Mutations in a minibinder directed at a Natronosalvus DUF7344 protein

The binder covered a largely helical surface of the DUF7344 domain-containing protein from Natronosalvus, where two tyrosines and a tryptophan lay among aliphatic and charged side chains, bordered by a threonine-rich loop and the C-terminal tail. The starting design, a 91-residue minibinder, met this surface mainly through its third and fourth helices. All structures and binding effects described here, however plausible, were computed rather than measured.

Target sequence: MPEDEPAIDEEDYVETAPLLASDSFYRALVERPRRRVLYYLLEREECSVDELADVLAGWETTTETMVAPDRRRQHELSLVHRHLPLLSEAGLVAYDSESGEISLVTVPEPAKALVRRAIEVETA

Starting binder sequence: MSEKKEKLIKLIKKLAKKHPKAVKKILKEVGKRIDDISKPEGRIKLAMDLKDIAKEDGMDSDDFSELTQRLFYVFSHTNDKEEIKEFLKLV

Structure prediction before any mutation:
């Protein structure tokens, strides 16, 4: 029985090709915190830096992570100074540094699928 | 681990005084999804849902962050659902 072949919508193909050919998109995916931010936004569409810092601190359960008073602040600083600017430069998020508000830019489904898959296969 | 569990117990008792409903809901949710804690994807989905519970009850962000880190640490090293029952008795 032949499976229904999923038709690649011409609009999806056009929207996808520039992003998936972009070095900045893959650069954004290299580090775990950025993949985790993107995953959060795929589920919630928008959030604040404070919400991200809270969730990332709770998410970090590694054997090397001890509960420390400053862990949340460390996530907040790395988000503000490194991860969110890079994600914004890659065209993946809209980040208002004055308000701390973050929203996901419209991202084609193939790129969303890649982010979800990357999270699914994360170790530890 | 005994030290990590003792600190978690102390925190649960502390927060249950201010946020008994939220702490109970958080513990129940962790118990239902305890197998998810071993995977990064499961941890973030769980943490997002726990944050919603804590935010609704007005729990301080630092308290929420400490509670989730301690819960995830303990249950990433043991997958013992019965300990959730013991923690629920503290609320």
């Amino acid at each position: 029985m032949p499976e229904d072949e999923p038709a690649i919508d011409e609009e999806d193909y056009v929207e996808t090709a520039p992003l998936l050919a972009s070095d900045s998109f893959y650069r954004a995916l290299v580090e775990r915190p950025r993949r985790r931010v993107l995953y959060y936004l795929l589920e919630r569409e928008e959030c604040s830096v404070d919400e991200l810092a809270d969730v990332l601190a709770g998410w970090e359960t590694t054997t090397e992570t001890m509960v420390a008073p400053d862990r949340r602040r460390q996530h907040e600083l790395s988000l503000v100074h490194r991860h969110l600017p890079l994600l914004s430069e890659a065209g993946l998020v809209a980040y208002d540094s004055e308000s701390g508000e973050i929203s996901l830019v419209t991202v084609p489904e193939p790129a969303k699928a890649l982010v979800r898959r990357a999270i699914e296969v994360e170790t530890a | 681990m005994s030290e990590k569990k003792e600190k978690l117990i102390k925190l649960i008792k502390k927060l249950a005084k201010k946020h008994p409903k939220a702490v109970k809901k958080i513990l129940k949710e962790v118990g239902k999804r305890i197998d998810d804690i071993s995977k990064p994807e499961g941890r973030i989905k769980l943490a997002m849902d726990l944050k919603d519970i804590a935010k609704e009850d007005g729990m301080d962000s630092d308290d929420f962050s400490e509670l989730t880190q301690r819960l995830f640490y303990v249950f990433s090293h043991t997958n013992d659902k019965e300990e959730i029952k013991e923690f629920l008795k503290l609320v």

Each step mutated the template, meaning the best binder up to that point. The first changed methionine 48 to tyrosine and arginine 70 to aspartate. Met48, in helix 3, lay against the target's Tyr40, Glu43, Arg44 and Val55, and Arg70, in helix 4, against its Val67. The variant came out far behind in the prediction and could not be placed reliably on the target. A rigid ring may have fitted poorly where flexible methionine had been, although the charge reversal could also have been responsible.

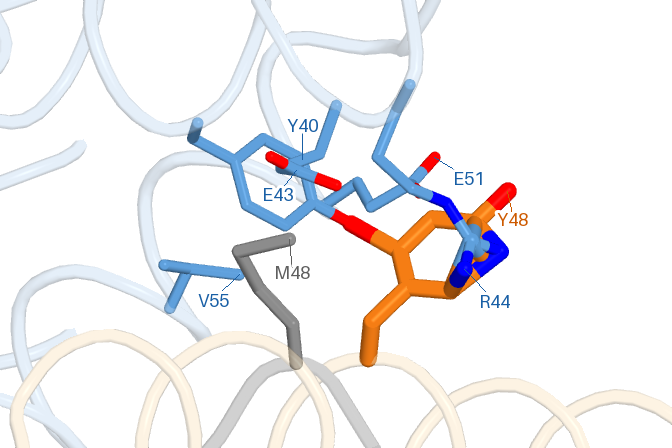
Methionine 48 to tyrosine, with the old side chain gray, the new one orange, and target residues including Tyr40, Glu43 and Arg44 blue. Throughout, dashed lines are the polar contacts of just the one model drawn; the discussion ignores those that don't recur across predictions.

The second step changed lysine 55 to arginine and glutamine 69 to asparagine. Lys55, in helix 3, formed a salt bridge with target Glu51, while Gln69, in helix 4, touched target Ala57 and Val67. Predicted binding was reduced. Both mutations were conservative, and no dependable model of the complex emerged to explain the loss.

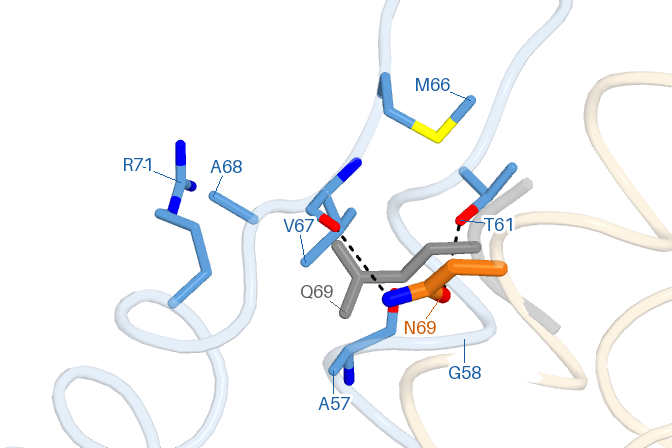
Glutamine 69 to asparagine, near target Ala57, Gly58 and Val67.

The third step changed isoleucine 44 to leucine, at a helix 3 position touching the target's Tyr39, Val55 and Trp59. This design was predicted to bind more tightly and became the template. Leu44 kept both aromatic neighbors but lost Val55, so the contacts did not account for the gain. Leucine's greater preference for helices may have contributed.

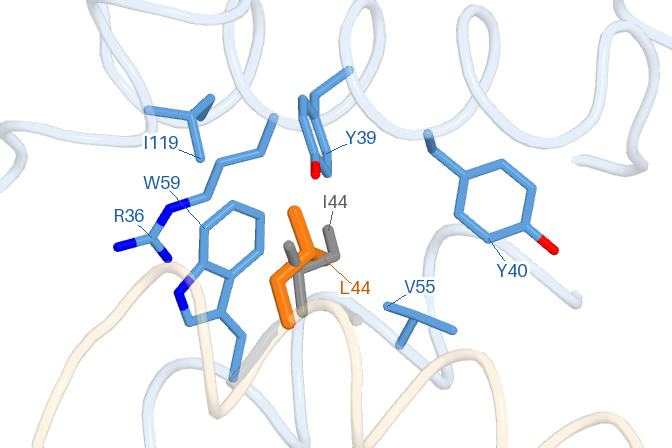
Isoleucine 44 to leucine, among target Tyr39, Val55 and Trp59.

Next, glutamate 41 was changed to aspartate and leucine 44 to arginine. Glu41, also in helix 3, rested on target Ile119 and the like-charged Glu120, and Leu44 on target Tyr39 and Trp59. By the model, the variant was much less likely to bind, and its position on the target was uncertain. Burying a charge among aromatic rings was a plausible cause, though the shortened acid was not tested separately.

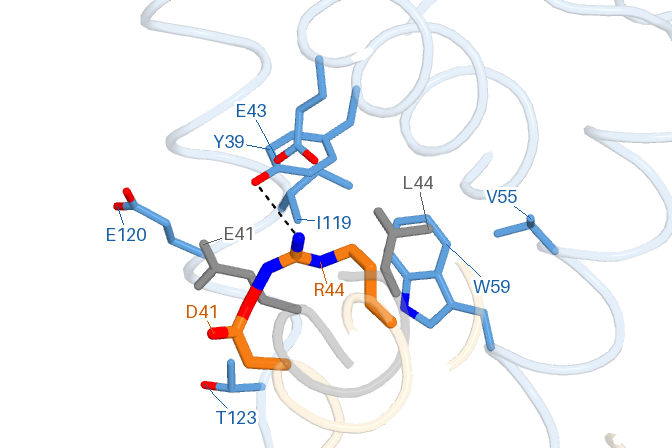
Leucine 44 to arginine and glutamate 41 to aspartate, with target Tyr39, Trp59 and Glu120.

The fifth step changed lysine 4 to alanine and lysine 51 to tyrosine. Lys4, in helix 1, only grazed target Met66 and Val67. Lys51, in helix 3, lay across target Glu51, Asp54 and Val55, forming a salt bridge with Asp54. The pair came out ahead in the prediction and was carried forward. Ala4 made no lasting contact, Tyr51 covered the same residues as the lysine, and binder Gln69 gained hydrogen bonds to target Arg71 and the Ala68 backbone. The broad ring may have repaid the lost salt bridge, but neither mutation was isolated.

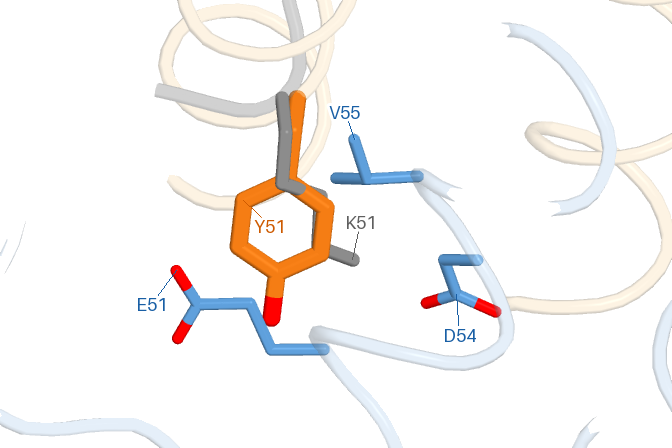
Lysine 51 to tyrosine, beside target Glu51, Asp54 and Val55.

The sixth step combined glutamate 41 to glutamine, aspartate 49 to tyrosine and arginine 70 to histidine. In this template Glu41 hydrogen-bonded to target Tyr39, Asp49 in helix 3 brushed target Arg44, and Arg70 touched target Val67. Predicted binding was essentially unchanged, and the template was retained. Gln41 kept the hydrogen bond, His70 kept the valine contact, and Tyr49 found no stable partner. Removing the negative charge near target Glu120 brought no evident benefit in this combination.

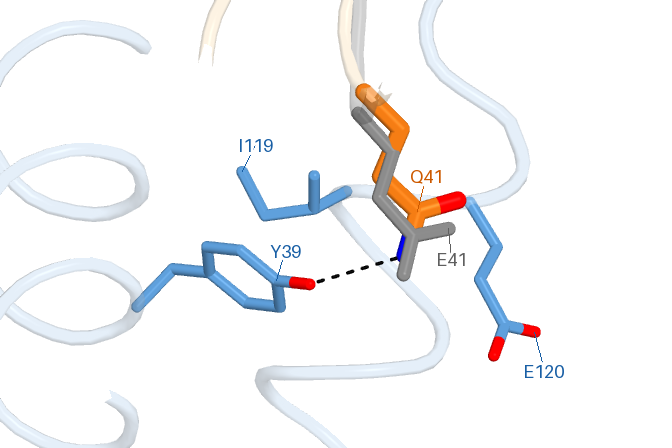
Glutamate 41 to glutamine, with target Tyr39, Ile119 and Glu120.

The seventh step changed proline 40 to isoleucine, leucine 44 to tyrosine and serine 65 to valine. Pro40, in helix 3, touched target Glu122 and made a backbone hydrogen bond to target Trp59. Leu44 contacted the target's Tyr39, Tyr40 and Trp59, and Ser65, in helix 4, its Arg72. Predicted binding was improved, and all three entered the template. Tyr44 additionally reached target Arg36, Val55 and Leu56 and hydrogen-bonded to the Arg36 backbone. Ile40 spanned target Trp59 and the tail from Glu122 to Ala124, while Val65 added target Asp54 and Ala57. Fuller nonpolar packing probably helped, with tyrosine supplying both a ring and a polar tip, although the credit could not be divided.

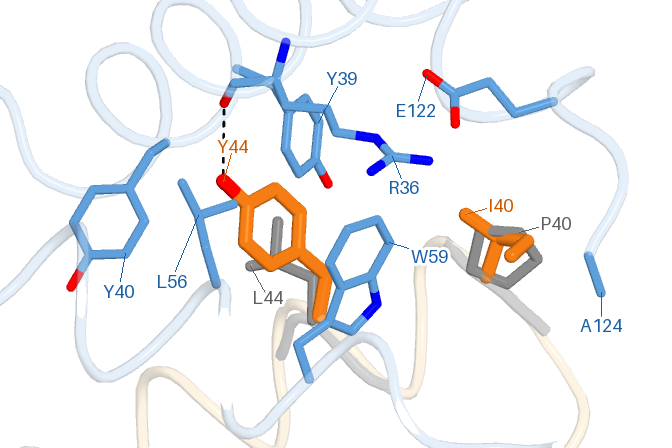
Leucine 44 to tyrosine and proline 40 to isoleucine, with target Arg36, Tyr39, Trp59 and Glu122.

Arginine 43 was then changed to glutamine. From helix 3, the arginine leaned on target Trp59 and Thr62 and hydrogen-bonded to the Trp59 backbone. The mutation was expected to hurt severely. Gln43 scarcely reached the tryptophan, and binder Ala47 and Phe72 lost contact with target Trp59 and Gly58, respectively. Glutamine was probably too short to lie along the ring and also bond to the backbone.

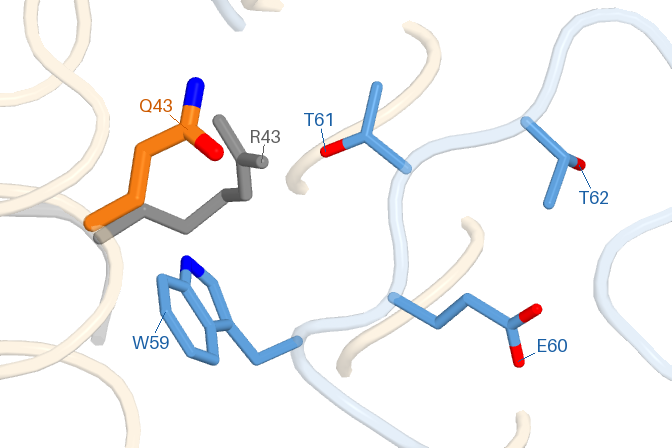
Arginine 43 to glutamine, beside target Trp59, Glu60, Thr61 and Thr62.

The ninth step changed glutamate 41 to arginine, lysine 45 to arginine and threonine 78 to valine. Glu41 hydrogen-bonded to target Tyr39 and touched Ile119, Lys45 in helix 3 skimmed target Tyr39 and Glu43, and the loop residue Thr78 had no regular partner. This variant was predicted to bind far more weakly. Arg41 lay against target Ile119 and Glu120 without the bond to Tyr39, Arg45 remained marginal, and Val78 stayed clear of the target. This step alone could not identify the harmful mutation.

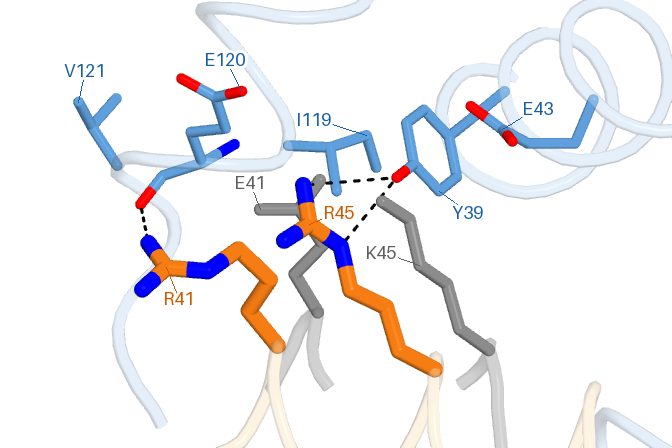
Glutamate 41 to arginine and lysine 45 to arginine, near target Tyr39, Glu43, Ile119 and Glu120.

The tenth step changed arginine 43 to tryptophan and glutamine 69 to asparagine. The original residues hydrogen-bonded to the target backbone at Trp59 and Ala57, respectively. The design came out behind in the prediction. Trp43 made only glancing contact with target Trp59, whereas Asn69 bonded to the target backbone at Ala57, Gly58 and Glu60. Bulk apparently did not replace arginine's reach, although Asn69, also present in the second step, may have shared the blame.

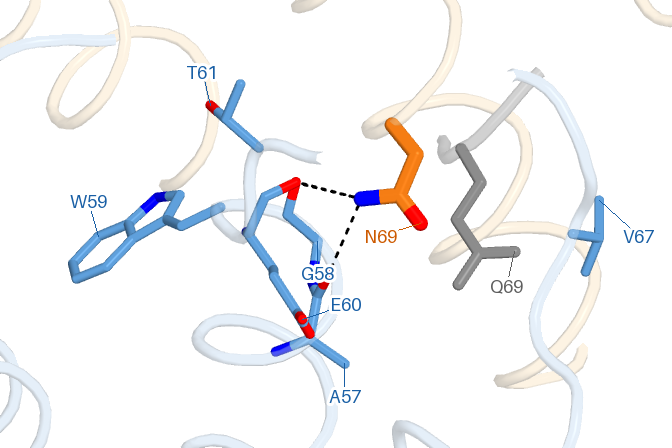
Glutamine 69 to asparagine, with target Ala57, Gly58 and Glu60.

The eleventh step repeated glutamate 41 to arginine and lysine 45 to arginine, both beside target Tyr39, without the loop mutation. Predicted binding was sharply reduced. Arg41 nevertheless formed a salt bridge with target Glu120, and Arg45 paired with target Glu43 and hydrogen-bonded to Tyr39. Binder Met48 and Tyr73 lost packing against target Arg44 and Glu64, respectively, but these changes hardly explained so large a penalty.

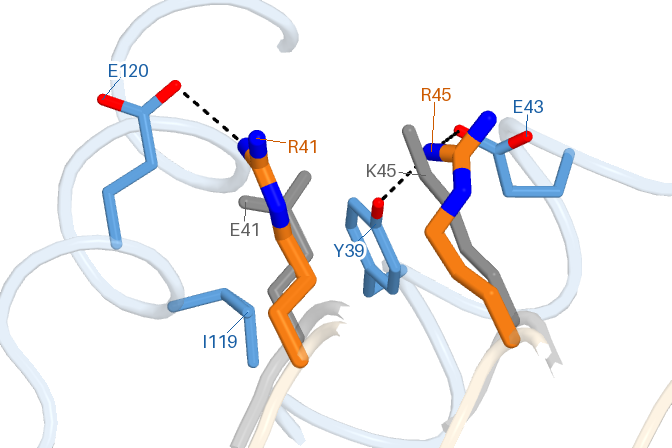
Glutamate 41 to arginine and lysine 45 to arginine, with target Tyr39, Glu43 and Glu120.

The twelfth step changed only glutamate 41 to arginine, replacing the acid that bonded to target Tyr39 close to target Glu120. By the model, this design was far less likely to bind. Arg41 preserved the hydrogen bond and the contact with target Ile119, and added a salt bridge to Glu120. The mutation was thus sufficient for a large loss, and probably drove those of the ninth and eleventh steps, for reasons the contacts did not reveal.

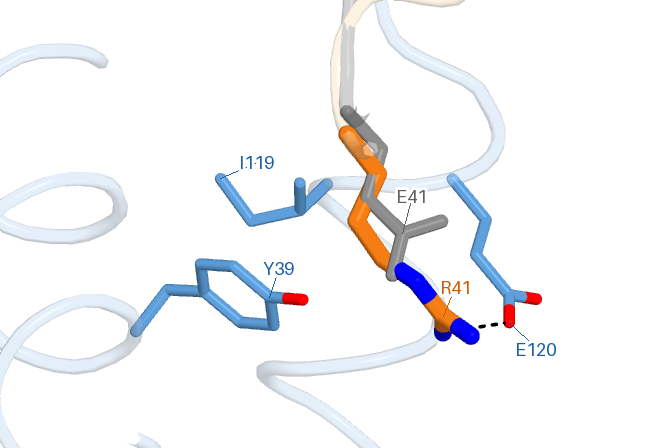
Glutamate 41 to arginine, beside target Tyr39, Ile119 and Glu120.

Methionine 48 to tryptophan was next paired with phenylalanine 64 to glutamine. Met48 nestled among the target's Tyr39, Tyr40, Glu43 and Arg44, and Phe64, in helix 4, touched its Asp54. The variant fell far behind in the prediction, with no trustworthy bound arrangement. As with tyrosine earlier, a large ring at position 48 may have crowded the site, but a second mutation clouded both comparisons.

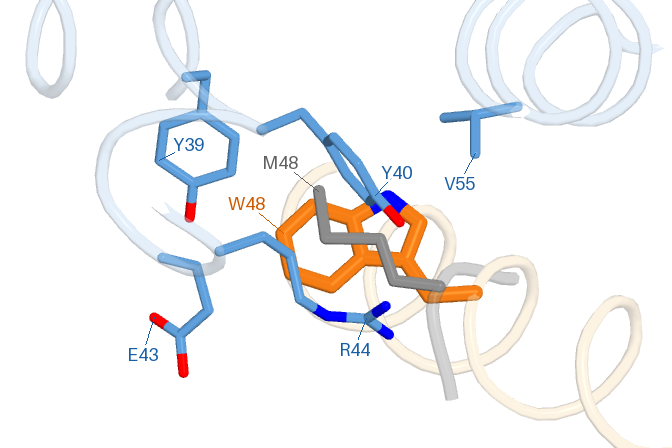
Methionine 48 to tryptophan, among target Tyr39, Tyr40, Glu43 and Arg44.

The fourteenth step changed alanine 54 to lysine in helix 3 and histidine 77 to arginine in helix 4. Neither original residue touched the target consistently. Together the mutations were expected to help, and both joined the template. Binder Lys54 formed a salt bridge with target Asp54, the former partner of binder Lys51, and Arg77 hydrogen-bonded to the backbone of target Thr61. Long, positive side chains presumably reached this acidic target where shorter ones could not, though their separate contributions were unknown.

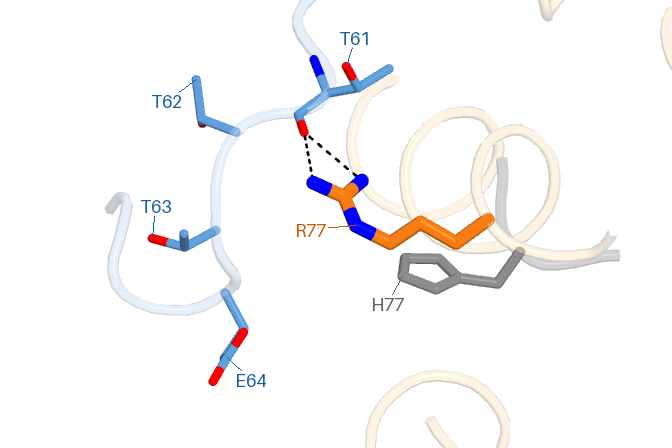
Histidine 77 to arginine, near target Thr61, Thr62, Thr63 and Glu64.

The fifteenth step changed lysine 54 to arginine and phenylalanine 64 to methionine. Both residues met target Asp54, the lysine through its charge and the ring through packing. Much weaker binding was predicted. Arg54 formed salt bridges with target Asp50 and Asp54, but Met64 made no sustained contact, and binder Arg43 no longer lay against target Trp59. Lost packing may have outweighed the extra ion pair, consistent with the earlier variant lacking Phe64.

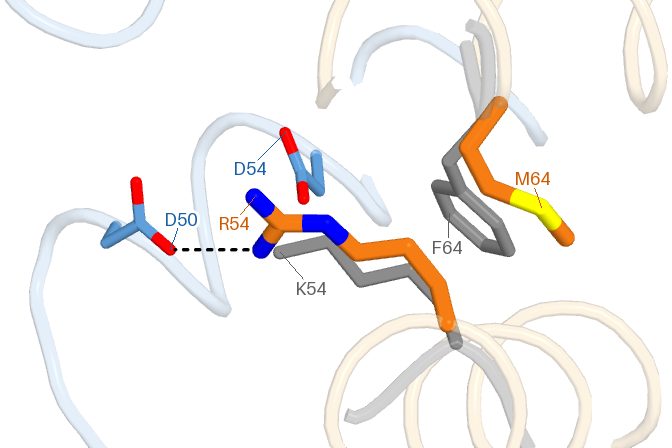
Lysine 54 to arginine and phenylalanine 64 to methionine, with target Asp50 and Asp54.

Isoleucine 40, which rested on target Trp59 and the tail from Glu122 to Ala124, was then changed to arginine. The variant came out about level in the prediction and was not adopted. Arg40 touched target Trp59, Ile119, Glu122 and Thr123 and bonded to the Glu122 backbone, while binder Arg43 lost its hold on Trp59. These gains and losses may have cancelled.

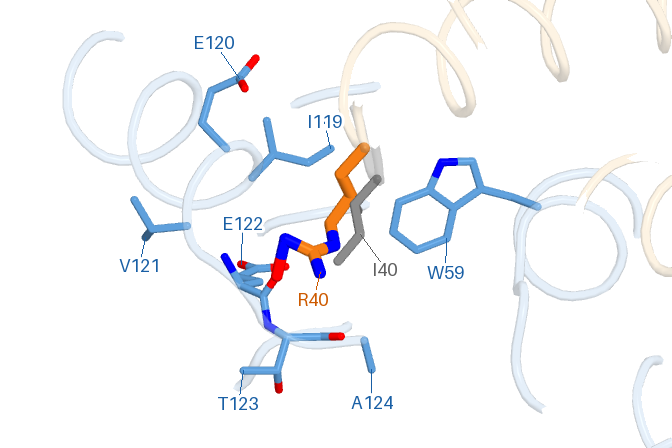
Isoleucine 40 to arginine, with target Trp59 and Ile119 through Ala124.

The seventeenth step changed glutamate 66 to methionine, at a helix 4 position in faint contact with target Ala68. Predicted binding stayed about the same, and the template stood. Met66 settled against Ala68, a contact probably too peripheral to matter.

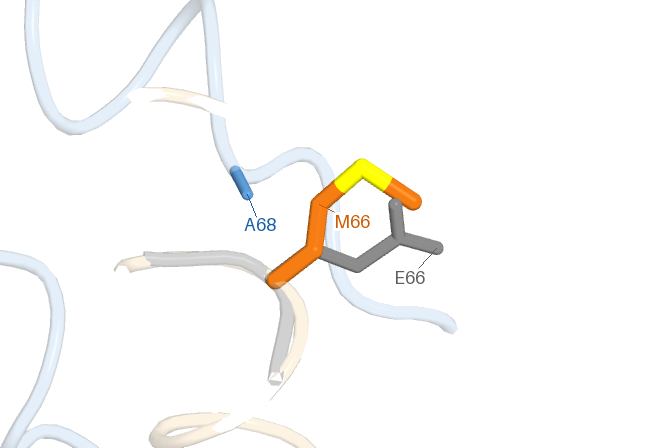
Glutamate 66 to methionine, beside target Ala68.

The best design was therefore that of the fourteenth step, which was predicted to bind far more tightly than the starting design, with a confidently modelled interface. Its new residues were Ala4, Ile40, Tyr44, Tyr51, Lys54, Val65 and Arg77.

Final binder sequence: MSEAKEKLIKLIKKLAKKHPKAVKKILKEVGKRIDDISKIEGRYKLAMDLYDIKKEDGMDSDDFVELTQRLFYVFSRTNDKEEIKEFLKLV

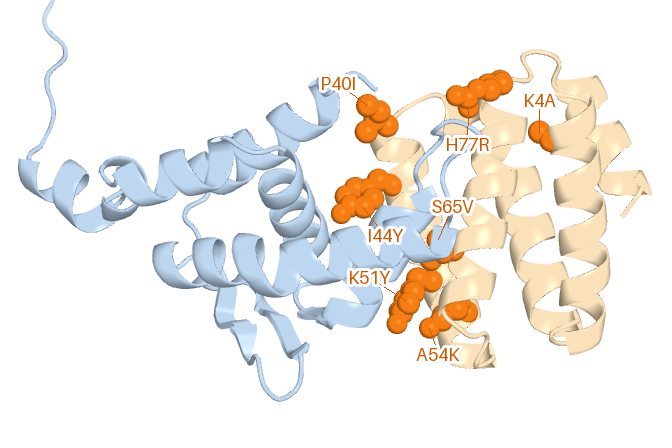
The whole final complex, with the target pale blue, the binder pale orange, and side chains that differ from the start as orange spheres.

Overall, the predictions favored a binder whose helix 3 covered the target's Tyr39, Tyr40 and Trp59. They favored tyrosine at binder position 44 to fill that patch and bond to the backbone, flexible methionine at 48, and arginine at 43 to reach along target Trp59. Position 40 accepted isoleucine or arginine against the target's tail, and position 41 suited glutamate, with glutamine tolerated in one combination. Binder Asp49 and Asp52 paired with target Arg44. Around target Asp54, the preferred binder offered rings at 51 and 64, valine at 65 and lysine at 54, while its Gln69 and Arg77 hydrogen-bonded to the target backbone. Several of these preferences rested on grouped mutations.

The clearest changes to avoid, each tested alone, were arginine at 41 and glutamine at 43. Combinations containing arginine at 44, a large ring at 48, tryptophan at 43, asparagine at 69 or a replacement for Phe64 were also disfavored. An added salt bridge was, by itself, a poor guide to predicted binding.